# Designing a minibinder for a walnut-family invertase inhibitor

A lone tryptophan is the only aromatic residue in this helical site, which is otherwise rich in acids and amides. The target is an invertase inhibitor from the Juglandaceae, possibly a single domain of it.

Target sequence: MKTISKLFFLLFFTLWLHKILAAHGEIPDLIPIACDRTLHKDLCRNNLESDPESIEAVDVHGLTVVAIKQAATNATNIRDYITKLDEGTSDEVVHQCLSDCFQNYEDAIDQLDDSLNALESKRYDDVVTWVTAAMNDALTCDEGFKDQGRQSPLANLRNLFDPLCSIVLSLTNQLKQ

Starting minibinder: DPPLSPADRARVAALIAQIRRHARRINREGPGADDRQRRLLRRALRKLRAVDPGAYERVIRELR

This is the structural model for those sequences.
Amino acid sequence: MKTISKLFFLLFFTLWLHKILAAHGEIPDLIPIACDRTLHKDLCRNNLESDPESIEAVDVHGLTVVAIKQAATNATNIRDYITKLDEGTSDEVVHQCLSDCFQNYEDAIDQLDDSLNALESKRYDDVVTWVTAAMNDALTCDEGFKDQGRQSPLANLRNLFDPLCSIVLSLTNQLKQ
Amino acid sequence: DPPLSPADRARVAALIAQIRRHARRINREGPGADDRQRRLLRRALRKLRAVDPGAYERVIRELR
């Protein structure tokens, strides 16, 4: 049992160790388990699995951090889109509605940032409050158009934003248990 | 009246926080404040009254 035999043992040990680490990296499945308890299972899985921070998360807290950031990014994209729509309108009523919507989504972004800080301090009721406020802001934007007899040009964008916030609320409720 | 659902309690808490935010902005800006904050405050107050009239009355007293 010579130097070659020790080399084969070391090679087998390193391959075995690599297999153990790969199996741990493939151990299911914080994401599917947490997402299956949400109202938006496929969206939850797809969005969290697309983010490396979620893949490396060791608990539901880490998944919730990513979910809040994804909702905040979506709200930021909507706010920026409002600016483009406002540049393209000469209708004073539409301009006022878009100005109010800009404030609504600015506040939604700030509230989602506040919810991230609350989550890091394990203040789960504050997370629920701030995420609910963000959803209410998005709704308020669309209701402002409806009050003026107009169709909101942003209503279809809540088809993603509202489910993203709902996922955050579902994950937060898992942490309160 | 029956107790508010957990969702309605969260919505009430969110509305109160938003009302306070709009009111603080109006107070900081003074008489020249942007009409946008006043519109948003009125809407939030209307929504709060519809969900929880008791909380609405308490918040109105707070704002005076």

All structures and binding effects here come from computer modelling, without experimental measurement.

The binder has 64 residues, so every higher number below belongs to the target. Its first helix lies against the target's Trp130, Thr132 and Ala133, while its second reaches from Gln96 across to Asp147. Each round alters the running best, and only substitutions that improve on it are carried forward.

## Round 1: Arg25Lys + Arg43Asn

The binder's Arg25 forms a salt bridge with the target's Asp107, while Arg43 rests against Thr140 and pairs with Glu143 and Asp147. What happens with lysine and asparagine in their places?

Prediction: The modelled interaction gets much weaker. No reliable binding arrangement emerges. Asparagine gives up charge and reach, and lysine offers fewer hydrogen-bond donors, so either could be responsible.

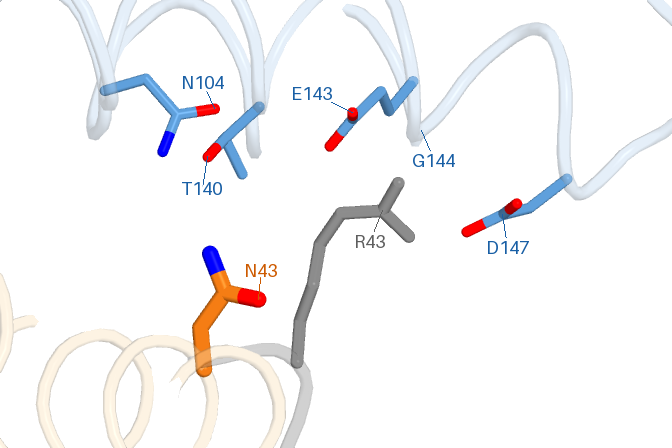
Arg43Asn, with the old side chain in gray, the new in orange, and target residues including Thr140, Glu143 and Asp147 in blue. Dashes in these pictures mark polar contacts in a single prediction; the text follows the consensus of the predictions, so the two can differ.

## Round 2: Lys47Gln

On the binder's second helix, Lys47 hydrogen-bonds to Asn136 and Thr140 and forms a salt bridge with Glu143. How does a neutral amide compare?

Prediction: The modelled interface improves, and Lys47Gln enters the running best. Gln47 hydrogen-bonds to Thr140 and Glu143. Elsewhere, the binder's Arg11 gains a bond to Asn136, and Arg43 trades Glu143 for Asp100. An amide can both donate and accept hydrogen bonds, which may suit this spot, though the rearranged arginines could also contribute.

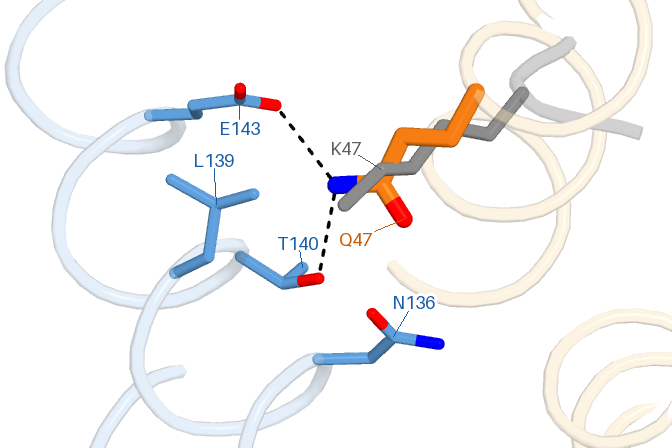
Lys47Gln beside the target's Asn136, Leu139, Thr140 and Glu143.

## Round 3: Leu15Thr + Arg46Trp

Leu15, on the first helix, only grazes the target's Asn136; Arg46, on the second, pairs with Asp147. What do a small polar residue and a large aromatic one bring?

Prediction: The pair is expected to hurt considerably. Thr15 remains marginal, and Trp46 finds no lasting partner. The binder's Arg11 and Arg21 lose hydrogen bonds, and Arg43 loses Asp100. Such scattered losses suggest a shift in how the binder sits, which cannot be assigned to either substitution.

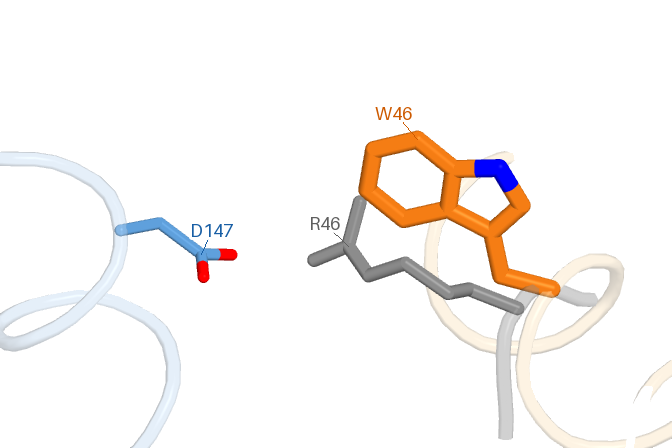
Arg46Trp near the target's Asp147.

## Round 4: Gln47Glu

The binder's Gln47 hydrogen-bonds to Thr140 and Glu143. Glutamate has almost the same shape, so how much does its charge matter?

Prediction: The predicted effect is strongly negative. The binder cannot be placed with confidence. Glutamate lacks the amide's hydrogen-bond donor and probably repels the target's Glu143, whereas both lysine and glutamine can bond to it.

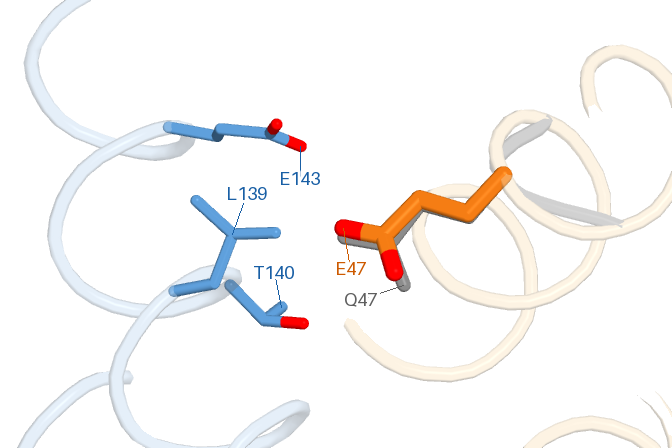
Gln47Glu laid onto the earlier design's pose, with the target's Leu139, Thr140 and Glu143.

## Round 5: Arg46Ser

The binder's Arg46 still forms its salt bridge with Asp147. What follows if it alone is shortened to serine?

Prediction: The substitution is predicted to be harmless but offers no clear gain, so the running best keeps arginine. Ser46 makes no persistent contact with the target, suggesting that this salt bridge is dispensable. Its loss alone is therefore unlikely to explain round 3.

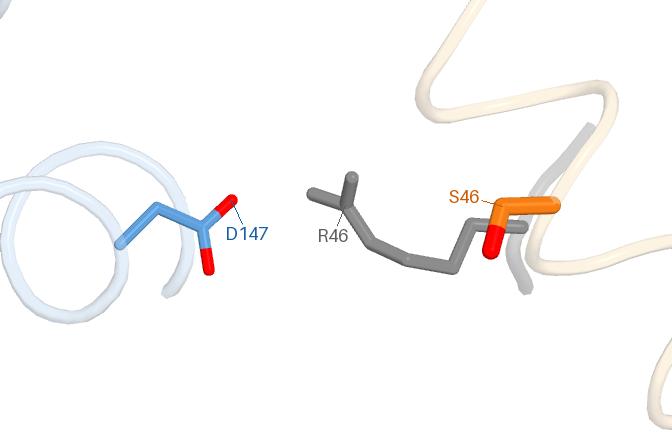
Arg46Ser with the target's Asp147.

## Round 6: Arg36Tyr

Arg36, on the second helix, hydrogen-bonds to the target's Ser99, including its backbone, and to Gln103, while lying against Asp100 and Gln103. How does an aromatic ring fare here?

Prediction: The modelled interface deteriorates sharply. Tyr36 keeps the packing but bonds to Asn104 instead, and the binder's Gln37, Arg39 and Leu40 lose contacts with Gln103 or Gln96. The rigid ring may displace this stretch of helix, and its new bonds apparently do not compensate.

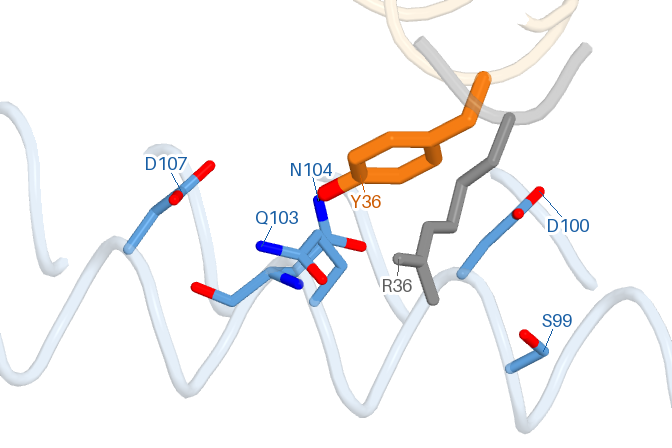
Arg36Tyr among the target's Ser99, Asp100, Gln103 and Asn104.

## Round 7: Arg39His + Arg43Lys

The binder's Arg39 touches and hydrogen-bonds to Gln96 and pairs with Asp100. Arg43 bridges Asp100 and Asp147 and leans on Thr140. Can histidine and lysine fill these roles?

Prediction: Together they are predicted to be very harmful. His39 manages a hydrogen bond to Asp100, Lys43 only brushes the surface, and Arg36 loses its bond to the Ser99 backbone. Histidine's shorter, mostly neutral side chain and the lost packing at position 43 are both plausible causes.

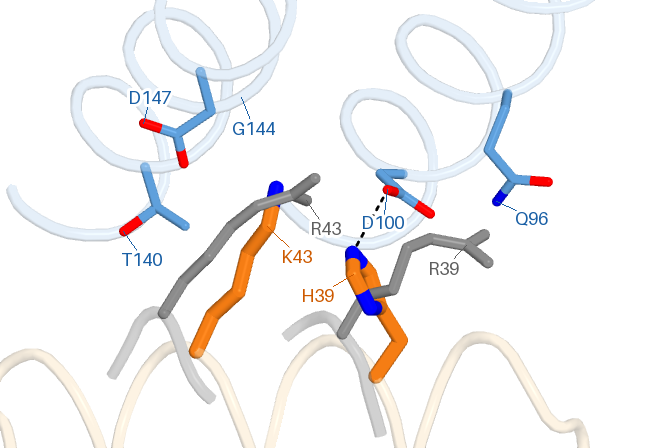
Arg39His + Arg43Lys with the target's Gln96, Asp100, Thr140 and Asp147.

## Round 8: Arg36Pro

Return to the binder's Arg36, bonded to Ser99 and Gln103 and nestled against Asp100. What does proline do this early in the second helix?

Prediction: A large negative effect is predicted. Pro36 still touches Asp100 and Gln103 but forms no hydrogen bonds to them, while Arg21 and Arg25 pick up salt bridges to Asp110. Like tyrosine, proline abandons Ser99, hinting that those bonds matter. It may also distort the helix.

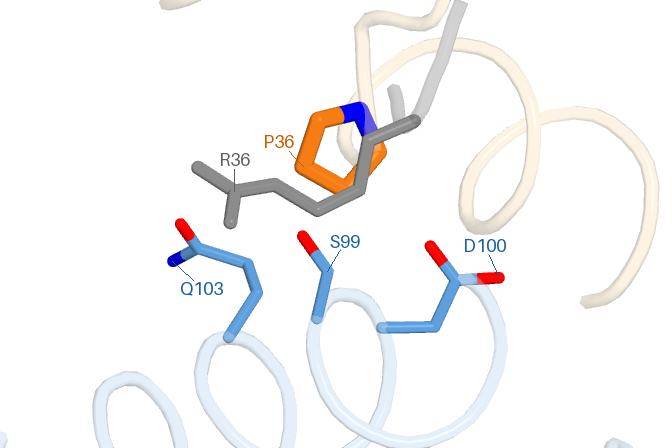
Arg36Pro facing the target's Ser99, Asp100 and Gln103.

## Round 9: Ala14Ile + Arg46Asp

Ala14, on the first helix, sits against the target's Thr132 and Ala133, and Arg46 pairs with Asp147. What comes of enlarging one and reversing the other's charge?

Prediction: The modelled interaction gets far weaker. Ile14 extends its packing to Asn136, but the binder's Ala17 leaves Trp130 and Gln18 leaves Ala133. Asp46 has no stable partner. Isoleucine may prop the helix away from the target, and aspartate may repel Asp147; this round cannot separate the two.

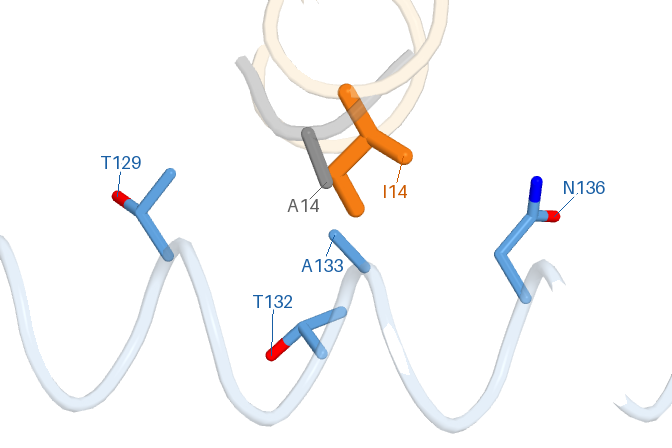
Ala14Ile against the target's Thr129, Thr132, Ala133 and Asn136.

## Round 10: Arg36Gln + Arg43Leu

The binder's Arg36 bonds to Ser99 and Gln103, while Arg43 pairs with Asp100 and Asp147 and touches Thr140. What if both become neutral?

Prediction: The predicted effect is positive, and both substitutions join Gln47 in the running best. Gln36 preserves the packing and the Ser99 bonds, and hydrogen-bonds to Asp100 in place of Gln103. Leu43 keeps only the Thr140 contact, and Arg11 and Gln37 lose hydrogen bonds. Neither substitution can take sole credit, but bonding to Ser99 and covering Thr140 seem to matter more than charge at these positions.

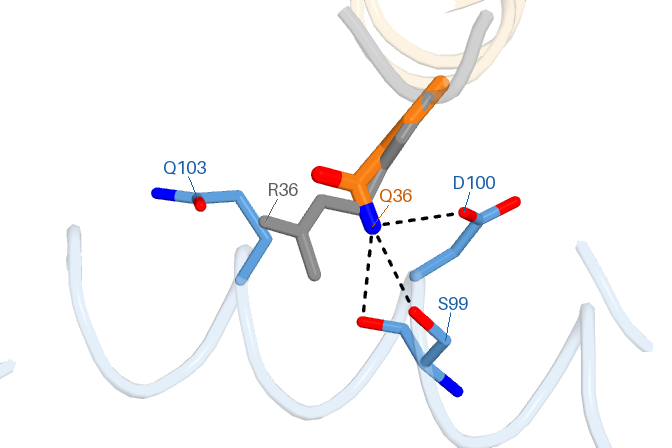
Arg36Gln beside the target's Ser99, Asp100 and Gln103.

## Round 11: Gln18Glu

From the first helix, Gln18 hydrogen-bonds to the target's Gln111, Asn136 and Asp137 and to the backbone of Ala133, which it also rests against. Can the matching acid take over?

Prediction: This is expected to hurt badly. No dependable complex is found. Asp137 and a backbone carbonyl both need hydrogen-bond donors, so glutamate probably breaks the network while adding charge repulsion.

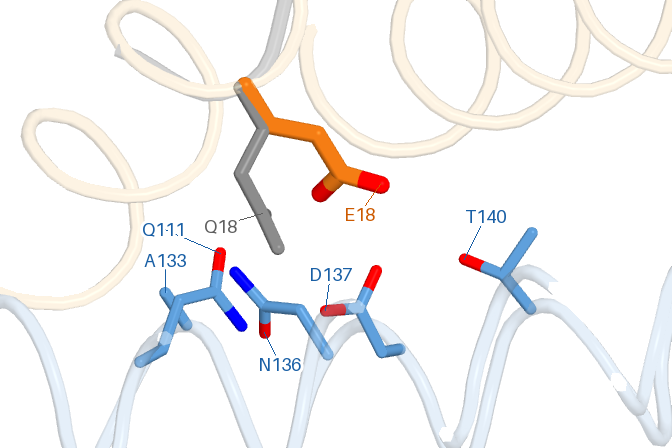
Gln18Glu overlaid on the earlier design's pose, with the target's Gln111, Ala133, Asn136 and Asp137.

## Round 12: Arg25Tyr + Arg46Glu

The binder's Arg25 pairs with Asp107, and Arg46 now reaches both Glu143 and Asp147. Can these arginines be replaced too?

Prediction: The modelled interface deteriorates severely. The binder's position becomes uncertain, leaving no new contacts to interpret. Tyrosine cannot form a salt bridge with Asp107, and glutamate would face other acids; either or both may explain the result.

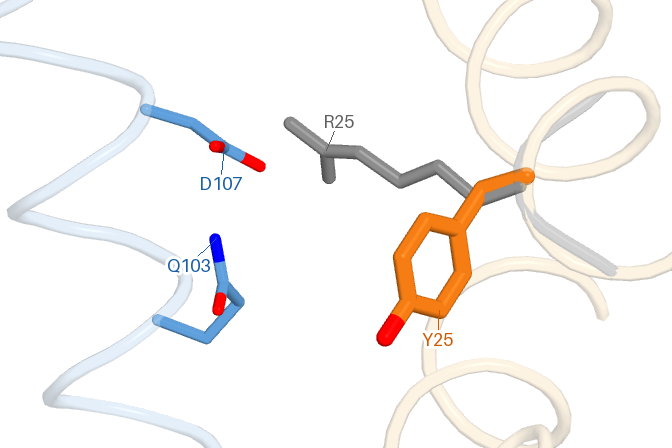
Arg25Tyr placed on the earlier design's pose, near the target's Gln103 and Asp107.

## Round 13: Gln37Met + Leu43Tyr

On the second helix, Gln37 now hardly reaches the target's Gln103, and Leu43 lies against Thr140. How do methionine and tyrosine compare?

Prediction: The combination is predicted to be highly harmful. It yields no trustworthy placement, so contacts cannot explain the outcome. Tyrosine might be too bulky beside Thr140, but an effect of Met37 cannot be excluded.

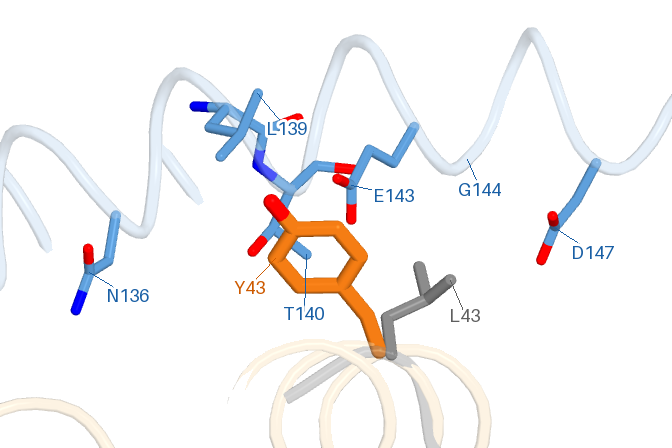
Leu43Tyr laid onto the earlier design's pose, with the target's Thr140, Glu143, Gly144 and Asp147.

## Round 14: Ala10Ser + Arg21Val

On the first helix, Ala10 skims the target's Val128 and Thr132. Arg21 lies along Asp107, forms a salt bridge with it and hydrogen-bonds to Gln111. What do serine and valine change?

Prediction: The predicted effect is negative and large. No convincing bound arrangement remains. Valine can reproduce neither arginine's reach nor its polar bonds, making it the likelier cause, although it is not tested alone.

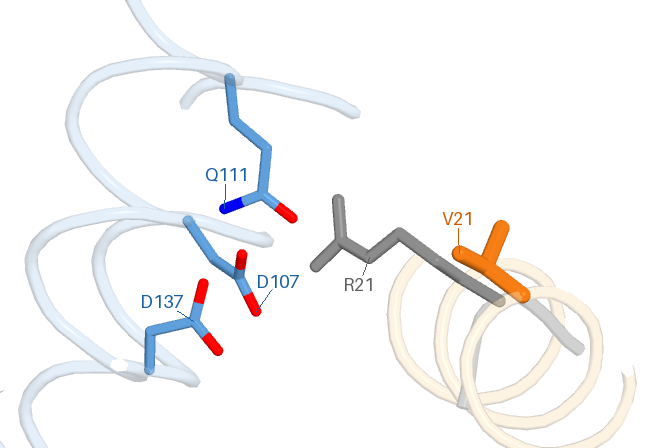
Arg21Val superimposed on the earlier design's pose, with the target's Asp107, Gln111 and Asp137.

## Round 15: Leu43Met

The binder's Leu43 contacts just Thr140. Does a longer, unbranched hydrophobic side chain make a difference?

Prediction: The modelled interaction gets stronger, and Met43 passes into the running best. It rests against both Thr140 and Glu143, and the binder's Arg11 regains its hydrogen bond to Asn136. Methionine's flexibility probably lets it follow this surface more closely than leucine can.

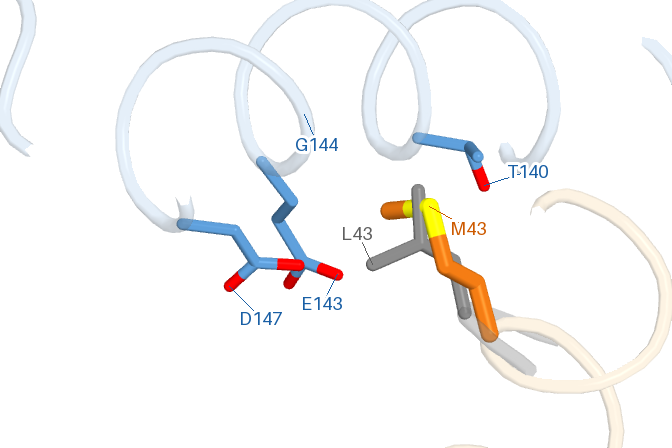
Leu43Met beside the target's Thr140, Glu143, Gly144 and Asp147.

## Round 16: Arg11Gln

Arg11, on the first helix, hydrogen-bonds to the target's Asn136. Glutamine is also a donor, so will it serve?

Prediction: It is expected to hurt substantially. Gln11 makes only glancing contact with Thr132 and Asn136. The binder also loses hydrogen bonds from Gln18 to Asn136, Arg21 to Gln111 and Arg39 to Gln96. Glutamine seems too short for a contact that may steady the wider interface.

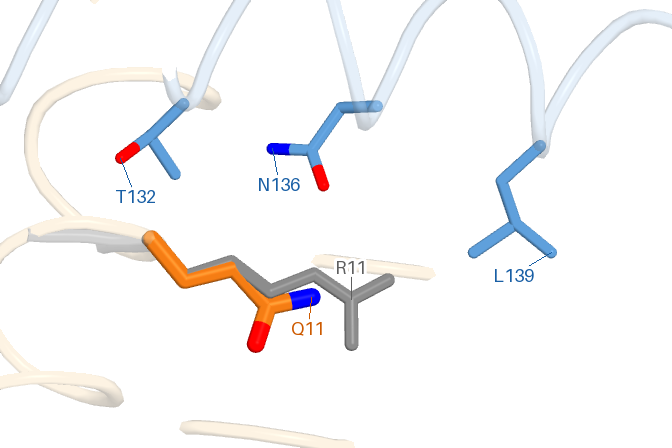
Arg11Gln near the target's Thr132, Asn136 and Leu139.

## What this target wants from a binder

The best design overall carries Arg36Gln + Arg43Met + Lys47Gln, and its confidently modelled interface is much improved over the start.

Final sequence: DPPLSPADRARVAALIAQIRRHARRINREGPGADDQQRRLLRMALRQLRAVDPGAYERVIRELR

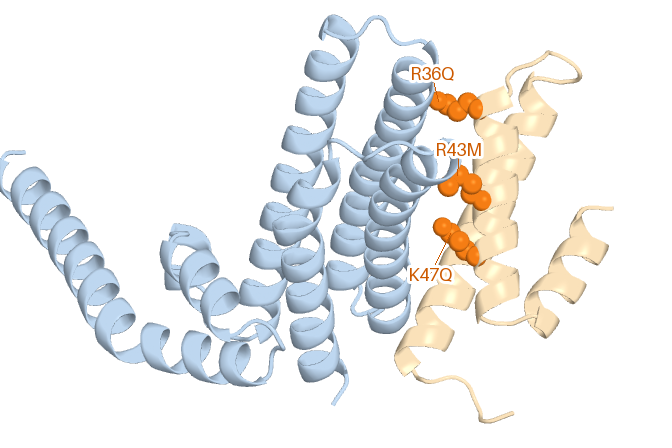
The whole final complex, with the target pale blue, the binder pale orange and side chains that differ from the start as orange spheres.

On the binder's first helix, the predictions favor hydrogen-bond donors: a long arginine at position 11 for the target's Asn136, and glutamine at 18 for the network around Ala133 and Asp137. Paired substitutions suggest, less firmly, keeping Arg21 and Arg25 against Asp107 and keeping position 14 small, so that Ala17 can meet Trp130.

On the second helix, they favor a flexible donor at 36 that reaches Ser99, methionine at 43 over Thr140 and Glu143, and a neutral amide at 47. Arg39, facing Gln96 and Asp100, and Leu40, against Gln103, complete this side, while position 46 tolerates serine.

The predictions argue against acids at 18 and 47, tyrosine or proline at 36 and, more tentatively, an acid at 46 or an aromatic ring at 43. Acidic as the site is, they favor fit and well-placed hydrogen bonds over positive charge alone: every retained substitution replaces one of the starting design's basic residues with a neutral one.